# A minibinder against a Roadblock/LAMTOR2 domain

The target was a Roadblock/LAMTOR2 domain-containing protein from Neisseriaceae.

Target sequence: MTRPILEGFLNQLHDNTPNLLASTIVSVDGIALAWLLSRHINPDCVGGMSAALLSLGSRAAKELECGRLKQVVVEGDDGFTVLVQAGEQTVLVTTASAQAKLGLILVNTRDTVKQIRQLGQY

Starting binder: MSSRSSSRRRRRMRRVVEELTEDLRDLAKRNLRHLRERGREGSVEQVRKLFESILKLLENIEKRIDEQ

Backbone model:
Amino acid sequence: MTRPILEGFLNQLHDNTPNLLASTIVSVDGIALAWLLSRHINPDCVGGMSAALLSLGSRAAKELECGRLKQVVVEGDDGFTVLVQAGEQTVLVTTASAQAKLGLILVNTRDTVKQIRQLGQY
Amino acid sequence: MSSRSSSRRRRRMRRVVEELTEDLRDLAKRNLRHLRERGREGSVEQVRKLFESILKLLENIEKRIDEQ
């Protein structure tokens, strides 16, 4: 029932964000709830990987005294992936090309997270 | 620096790695169960291998801590 609403948020995010390649909304247990991904990419693998990264990031933030984890950024030679906590139980995962401006990605993903939080279920 | 200070750092690091390993094992169990329940059986082996590779990295870190 809620998946079409979440897909709508992802479509809007992609429409407003140059160089955004992919996005997925994932539960904290790694279950993909909605996604816009290339056909060869398995959303279940994105979900599992994202949950593992958040678990590792949360432990690192605690150990390094950074407090509660807000986001994880993974940057490679050809692009980057940003994981932003959307609510108590969800995460917005975005992948962008190397030409993307990280600052714009962060602003737009945080706006999308606000929309997800307003549903009150995520 | 004192050997007591070095021992405390090793014990803290071991505990952090142990808790992280336990969290990831629990996460993997929940995730794979959820995939099966949602009819995503075709993804289970691929996702299991992803979790196993991460857990193996943590095992190697634990061994390096124990080796001093």

Nothing was measured at the bench; every structure and outcome here is a computed prediction.

## Contacts with target Asp29 and Asp44

Trial 1 made Leu27Lys and Asn31Arg in the binder's first helix. Leu27 had rested against target Asp29 and Ala51, and Asn31 had hydrogen-bonded to the backbone of target Asp29 and Gly30. The variant was predicted to bind worse than the starting design, which remained the baseline. No reliable pose emerged, but the long, charged side chains probably fitted poorly where compact ones had lain close to the target.

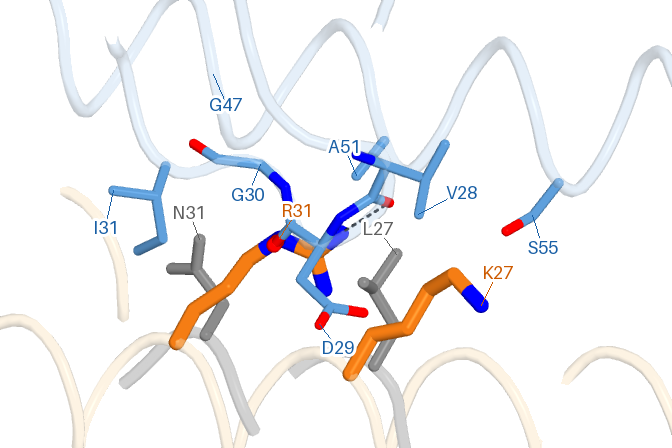
Asn31Arg and Leu27Lys near target Asp29, Gly30 and Ala51, with old side chains gray, new ones orange and target residues blue. Here and below, any dashes link polar atoms that lie close in one sampled model; a bond that most other predictions lack is treated as absent in the text.

Trial 2 combined Asp23Leu, Leu35Ile and Arg40Glu. Binder Asp23 and Arg40 had formed salt bridges with target Arg59 and Asp44, respectively, while Leu35 touched target Ile31 and Asp44. Computationally, this binder compared unfavorably with the baseline. Its placement was uncertain. Losing both bridges and setting a negative charge beside target Asp44 is a plausible cause, though no substitution was isolated.

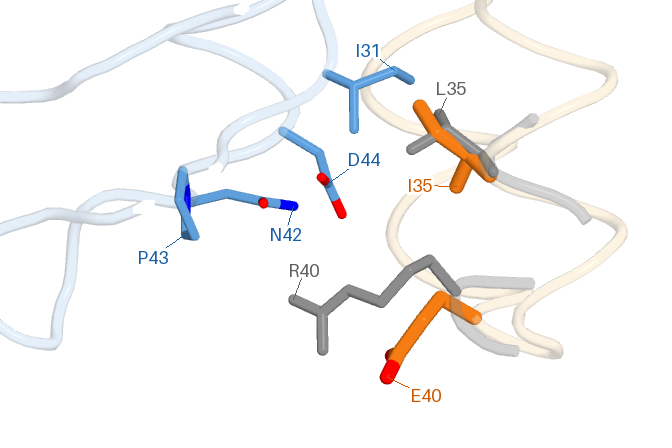
Leu35Ile and Arg40Glu near target Ile31 and Asp44.

## Along the target helix, from Cys45 to Arg59

Trial 3 paired Leu24Ile with Phe51Tyr. Binder Leu24 had contacted target Ala52 and Leu56, and Phe51, in the second helix, lay over target Gly48. The binder was expected to bind about as tightly as the baseline, and neither substitution was kept. Both new residues retained those partners, suggesting room for conservative changes. Nearby, binder Leu27 gained target Ala52, while Asn31 lost its hydrogen bond to target Gly30 but gained packing there.

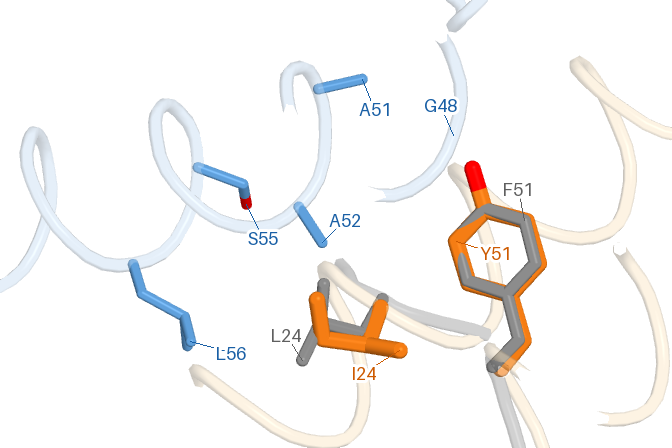
Leu24Ile and Phe51Tyr with target Gly48, Ala52 and Leu56.

Trial 4 introduced Glu19Ala and Leu50Ile. Binder Glu19 had formed a salt bridge with target Arg59, and Leu50 had touched target Met49. The modelled complex was more stable, and this design became the baseline. Ala19 still lay against target Arg59, and Ile50 reached target Cys45 as well as Met49. The branched isoleucine may have fitted this nonpolar patch better, and the bridge may have been dispensable because binder Asp23 supplied another.

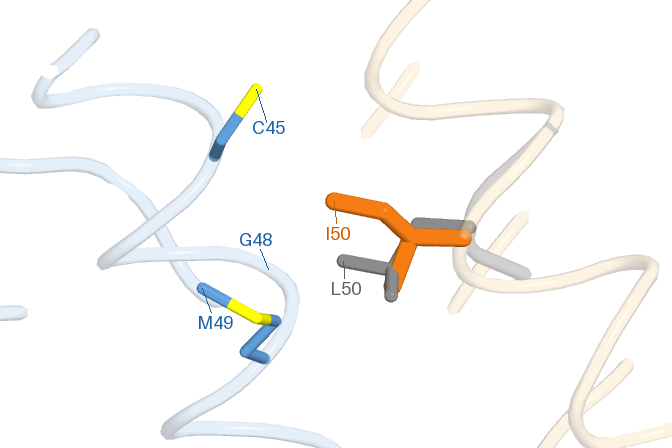
Leu50Ile beside target Cys45, Gly48 and Met49.

Trial 5 made Leu24Ala and Gln46Trp. Binder Leu24 had covered target Ala52 and Leu56, while Gln46 hydrogen-bonded to target Asn42 and touched Cys45. Predicted binding worsened greatly. There was no dependable pose to inspect. Alanine may have left a hydrophobic gap, tryptophan may have crowded a polar contact, or both.

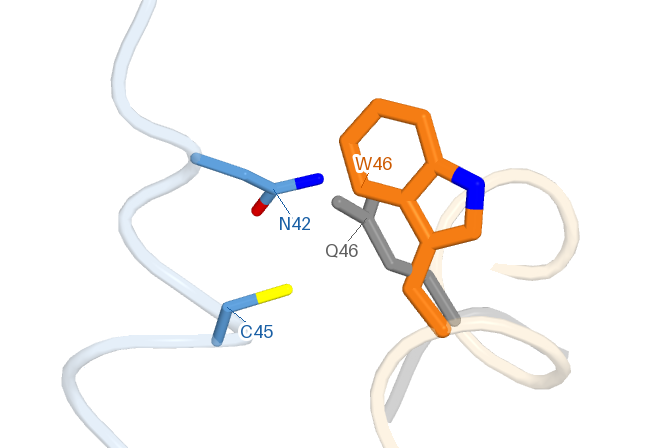
Gln46Trp near target Asn42 and Cys45.

Trial 6 tested Leu24Ile alone, again facing target Ala52 and Leu56. Predicted affinity stayed near the baseline, so leucine remained. Isoleucine held both contacts, and binder Leu27 again picked up target Ala52. Branching apparently mattered little at position 24 when size and hydrophobicity were preserved.

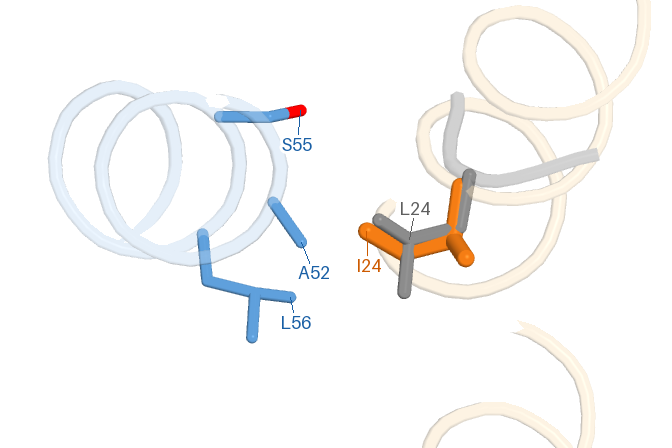
Leu24Ile with target Ala52, Ser55 and Leu56.

## The rim near target Ile31, Leu56 and Glu63

Trial 7 brought Arg12Trp and His34Leu to the first helix. Binder Arg12, bridged to target Glu63 at the start, had no steady partner in this baseline; His34 lay against target Asp29 and Ile31. With both in place, the binder was predicted to bind better and became the baseline. Trp12 only grazed target Glu63, while Leu34 kept the histidine's partners. Leucine plausibly suited the nonpolar side chain of target Ile31, but either substitution could have supplied the gain.

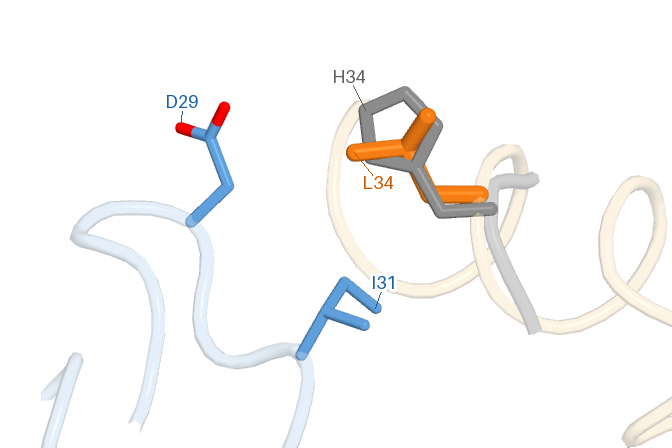
His34Leu beside target Asp29 and Ile31.

Trial 8 made Ile54Val in the second helix, where isoleucine had only brushed target Ala52. Computationally, the variant bound comparably to the baseline and was not retained. Valine made a similarly faint contact with target Leu56, so the missing carbon had probably contributed little.

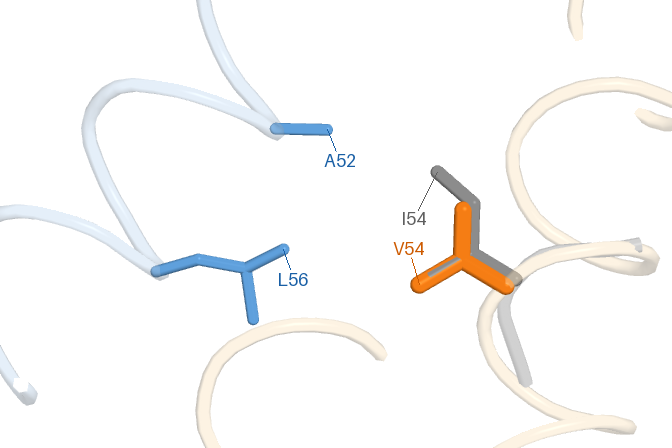
Ile54Val near target Ala52 and Leu56.

## The central face and its polar flanks

Trial 9 combined Leu20Arg, Arg40Leu and Gln46Glu. Binder Leu20 had sat against target Leu56 and Arg59, Arg40 had paired with target Asp44, and Gln46 had engaged target Asn42 and Cys45. The binder was expected to bind far less tightly. It could not be placed with confidence. Charge offers a possible explanation: the substitutions put arginine near target Arg59, removed the salt bridge to target Asp44 and added an acid near that aspartate.

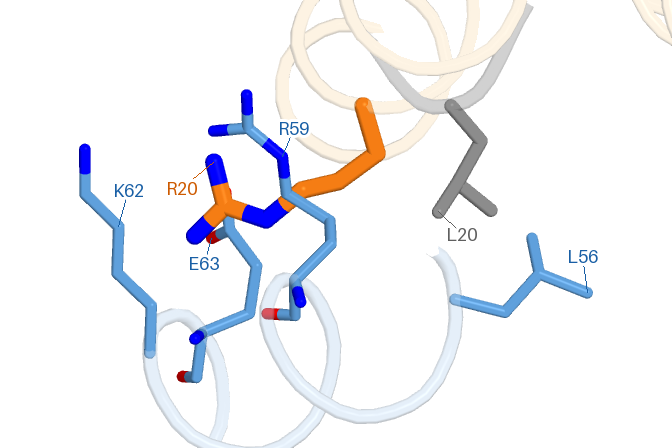
Leu20Arg laid onto the earlier design's pose, near target Leu56, Arg59 and Glu63.

Trial 10 joined the reversion Trp12Arg to Arg30Tyr. Binder Trp12 had skimmed target Glu63, and Arg30 had formed a salt bridge with target Asp29. The predicted complex was much less stable. Neither replacement found a consistent partner. Neutral tyrosine cannot replace the charge pair, which probably hurt, although removing the tryptophan may also have contributed.

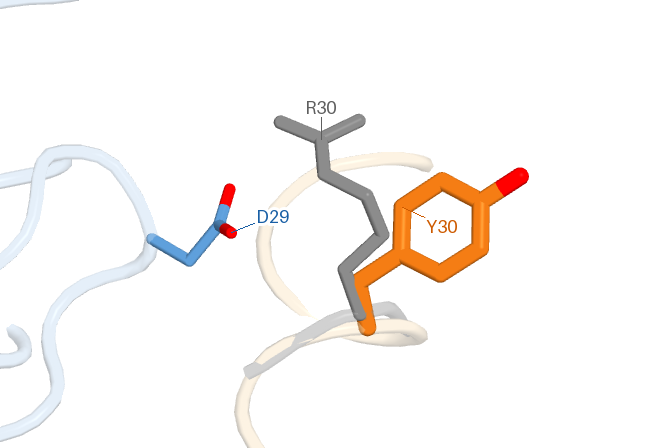
Arg30Tyr near target Asp29.

Trial 11 made Leu20Ile, Leu27His and Val47Met. Binder Leu20 had touched target Leu56 and Arg59, Leu27 had met target Asp29 and Ala51, and Val47 had covered target Asp44 and Cys45. The computed verdict was much weaker binding. Ile20 lost target Arg59, His27 lost target Asp29, and Met47 exchanged target Asp44 for Gly48. Binder Leu24, Asn31 and Ile50 each lost a contact too, suggesting that the new shapes together disturbed the seating of both helices.

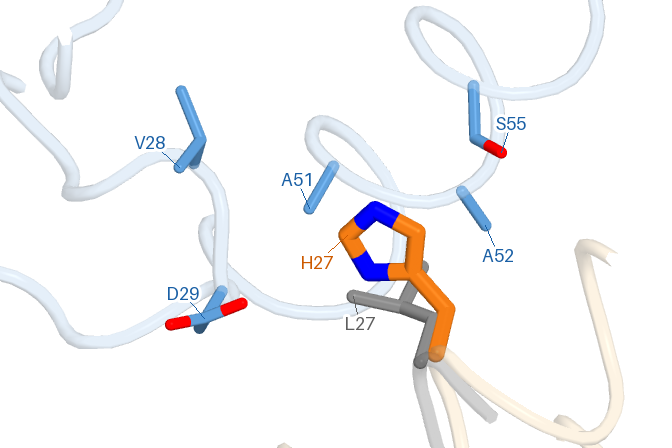
Leu27His among target Val28, Asp29, Ala51 and Ala52.

Trial 12 made only Leu20Met, at the position facing target Leu56 and Arg59. It raised predicted affinity and was carried into the baseline. Methionine kept both partners and added target Ala60, although binder Leu24 lost touch with target Leu56. The longer, flexible side chain probably reached nonpolar surface that leucine could not.

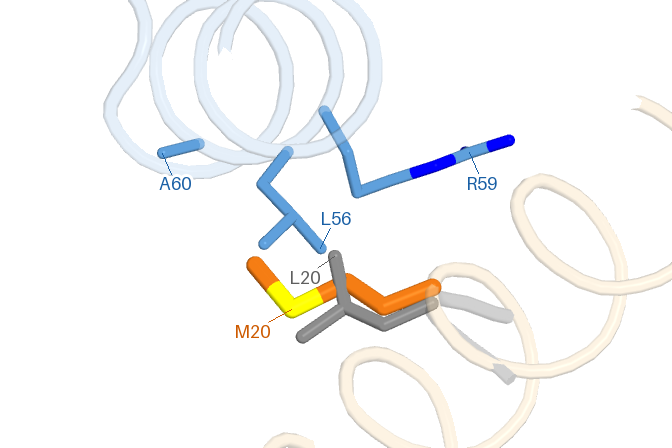
Leu20Met with target Leu56, Arg59 and Ala60.

Trial 13 paired Ser5Pro with Gln46Ser. Binder Ser5 had no regular target contact, whereas Gln46 hydrogen-bonded to target Asn42 and leaned on Cys45. The variant was predicted to bind about as well, and the baseline stood. Pro5 likewise had no partner, and Ser46 kept just a light touch on target Cys45. The hydrogen bond thus seemed dispensable, so its loss alone was unlikely to explain trials 5 and 9.

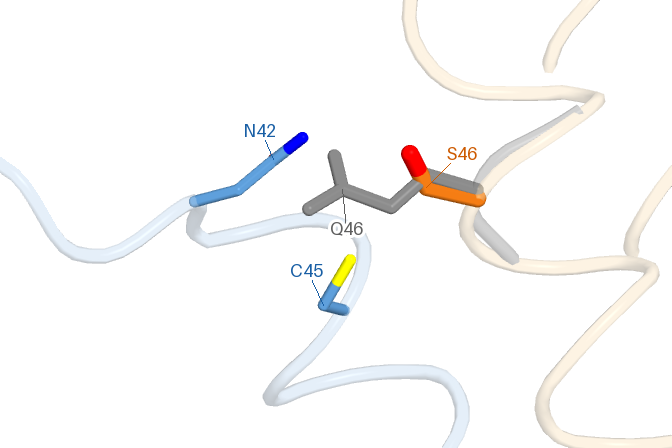
Gln46Ser near target Asn42 and Cys45.

Trial 14 combined Ala19Glu, Leu24Asp and Leu27Asn. Binder Ala19 had contacted target Arg59, Leu24 had covered target Ala52, and Leu27 had met target Asp29 and Ala51. In the computation, this binder compared very unfavorably with the baseline. No trustworthy pose resulted. Glu19 had been accommodated in the starting design, so the likelier cause was placing two polar groups, which are costly to strip of water, against the target's alanines.

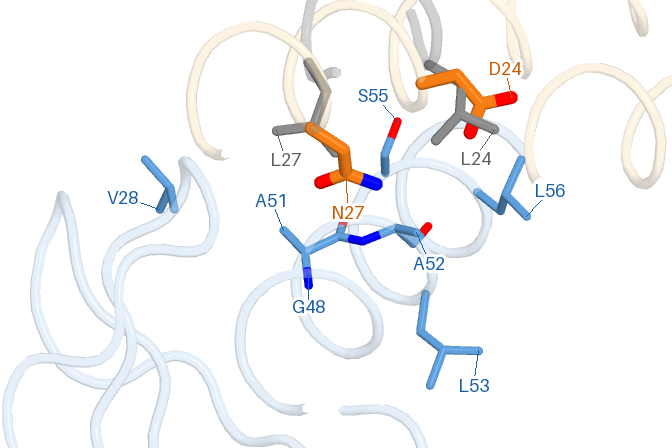
Leu27Asn and Leu24Asp laid onto the earlier design's pose, near target Ala51, Ala52 and Leu56.

## The second helix beside target Leu56

Trial 15 made Ile54Val, Glu59Lys and Glu62Lys. Binder Ile54 had lightly touched target Ala52 and Leu56, and neither glutamate had a steady target partner. The binder was expected to bind more tightly and became the baseline. Val54 only brushed target Leu56 and the lysines engaged nothing consistently, so the contacts did not explain the gain. Ile54Val alone had been neutral on an earlier baseline, which points tentatively to an indirect effect of the charge reversals.

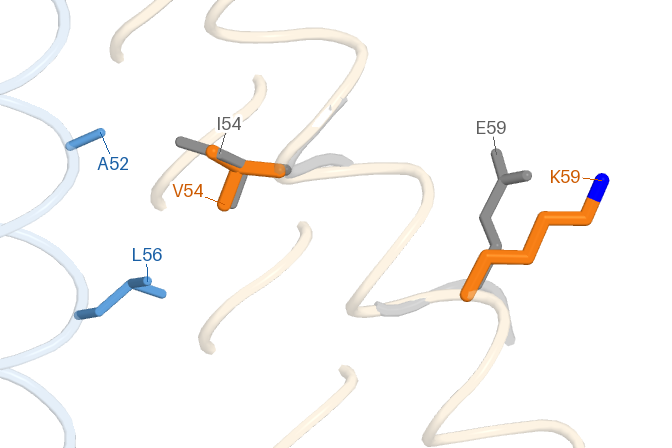
Ile54Val and Glu59Lys, shown with target Ala52 and Leu56.

Trial 16 made Leu58Ala, shortening a binder side chain that had just reached target Leu56. The modelled complex was far less stable, and leucine stayed. Ala58 had no lasting target contact, while binder Leu24 regained target Leu56. Such small changes hardly accounted for the loss; Leu58 may instead have helped hold the binder's helices together.

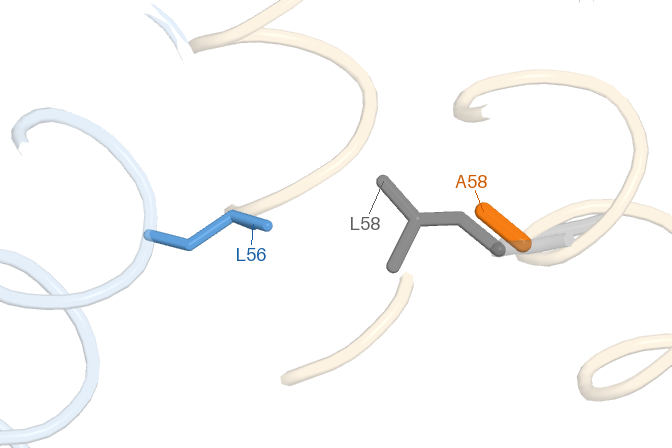
Leu58Ala near target Leu56.

## The interface as a whole

The best design came from trial 15 and was predicted to bind far better than the start, with a confidently modelled interface. It carried Arg12Trp, Glu19Ala, Leu20Met, His34Leu, Leu50Ile, Ile54Val, Glu59Lys and Glu62Lys.

Final binder: MSSRSSSRRRRWMRRVVEAMTEDLRDLAKRNLRLLRERGREGSVEQVRKIFESVLKLLKNIKKRIDEQ

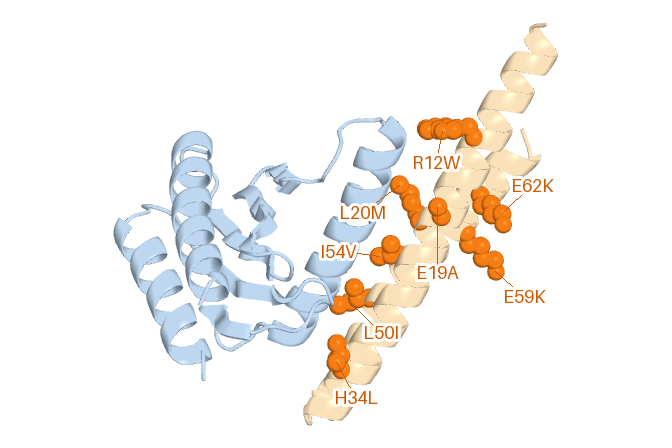
The final complex, with the target pale blue, the binder pale orange and side chains that differ from the start as orange spheres.

The predictions favored a hydrophobic binder face along the target helix: flexible Met20 against target Leu56, Arg59 and Ala60, leucine or isoleucine at 24 over target Ala52, and Leu27 on target Ala51. Binder Val47, Ile50 and an aromatic residue at 51 covered target Cys45, Met49 and Gly48, while Leu34 and Leu35 met target Ile31.

Around that face, the favored designs kept salt bridges from binder Asp23, Arg30 and Arg40 to target Arg59, Asp29 and Asp44, respectively, along with hydrogen bonds from binder Asn31 and Ser43. The salt bridge at binder position 19 and the hydrogen bond at 46 appeared optional. Binder Trp12, Lys59 and Lys62 were favored only as parts of combinations.

The predictions argued against shrinking binder Leu58 to alanine, despite its slight contact. On the less direct evidence of grouped substitutions, they also disfavored charged or polar residues at binder positions 20, 24 and 27, alanine at 24, bulky replacements at 31 and 46, and removal of the three retained salt bridges.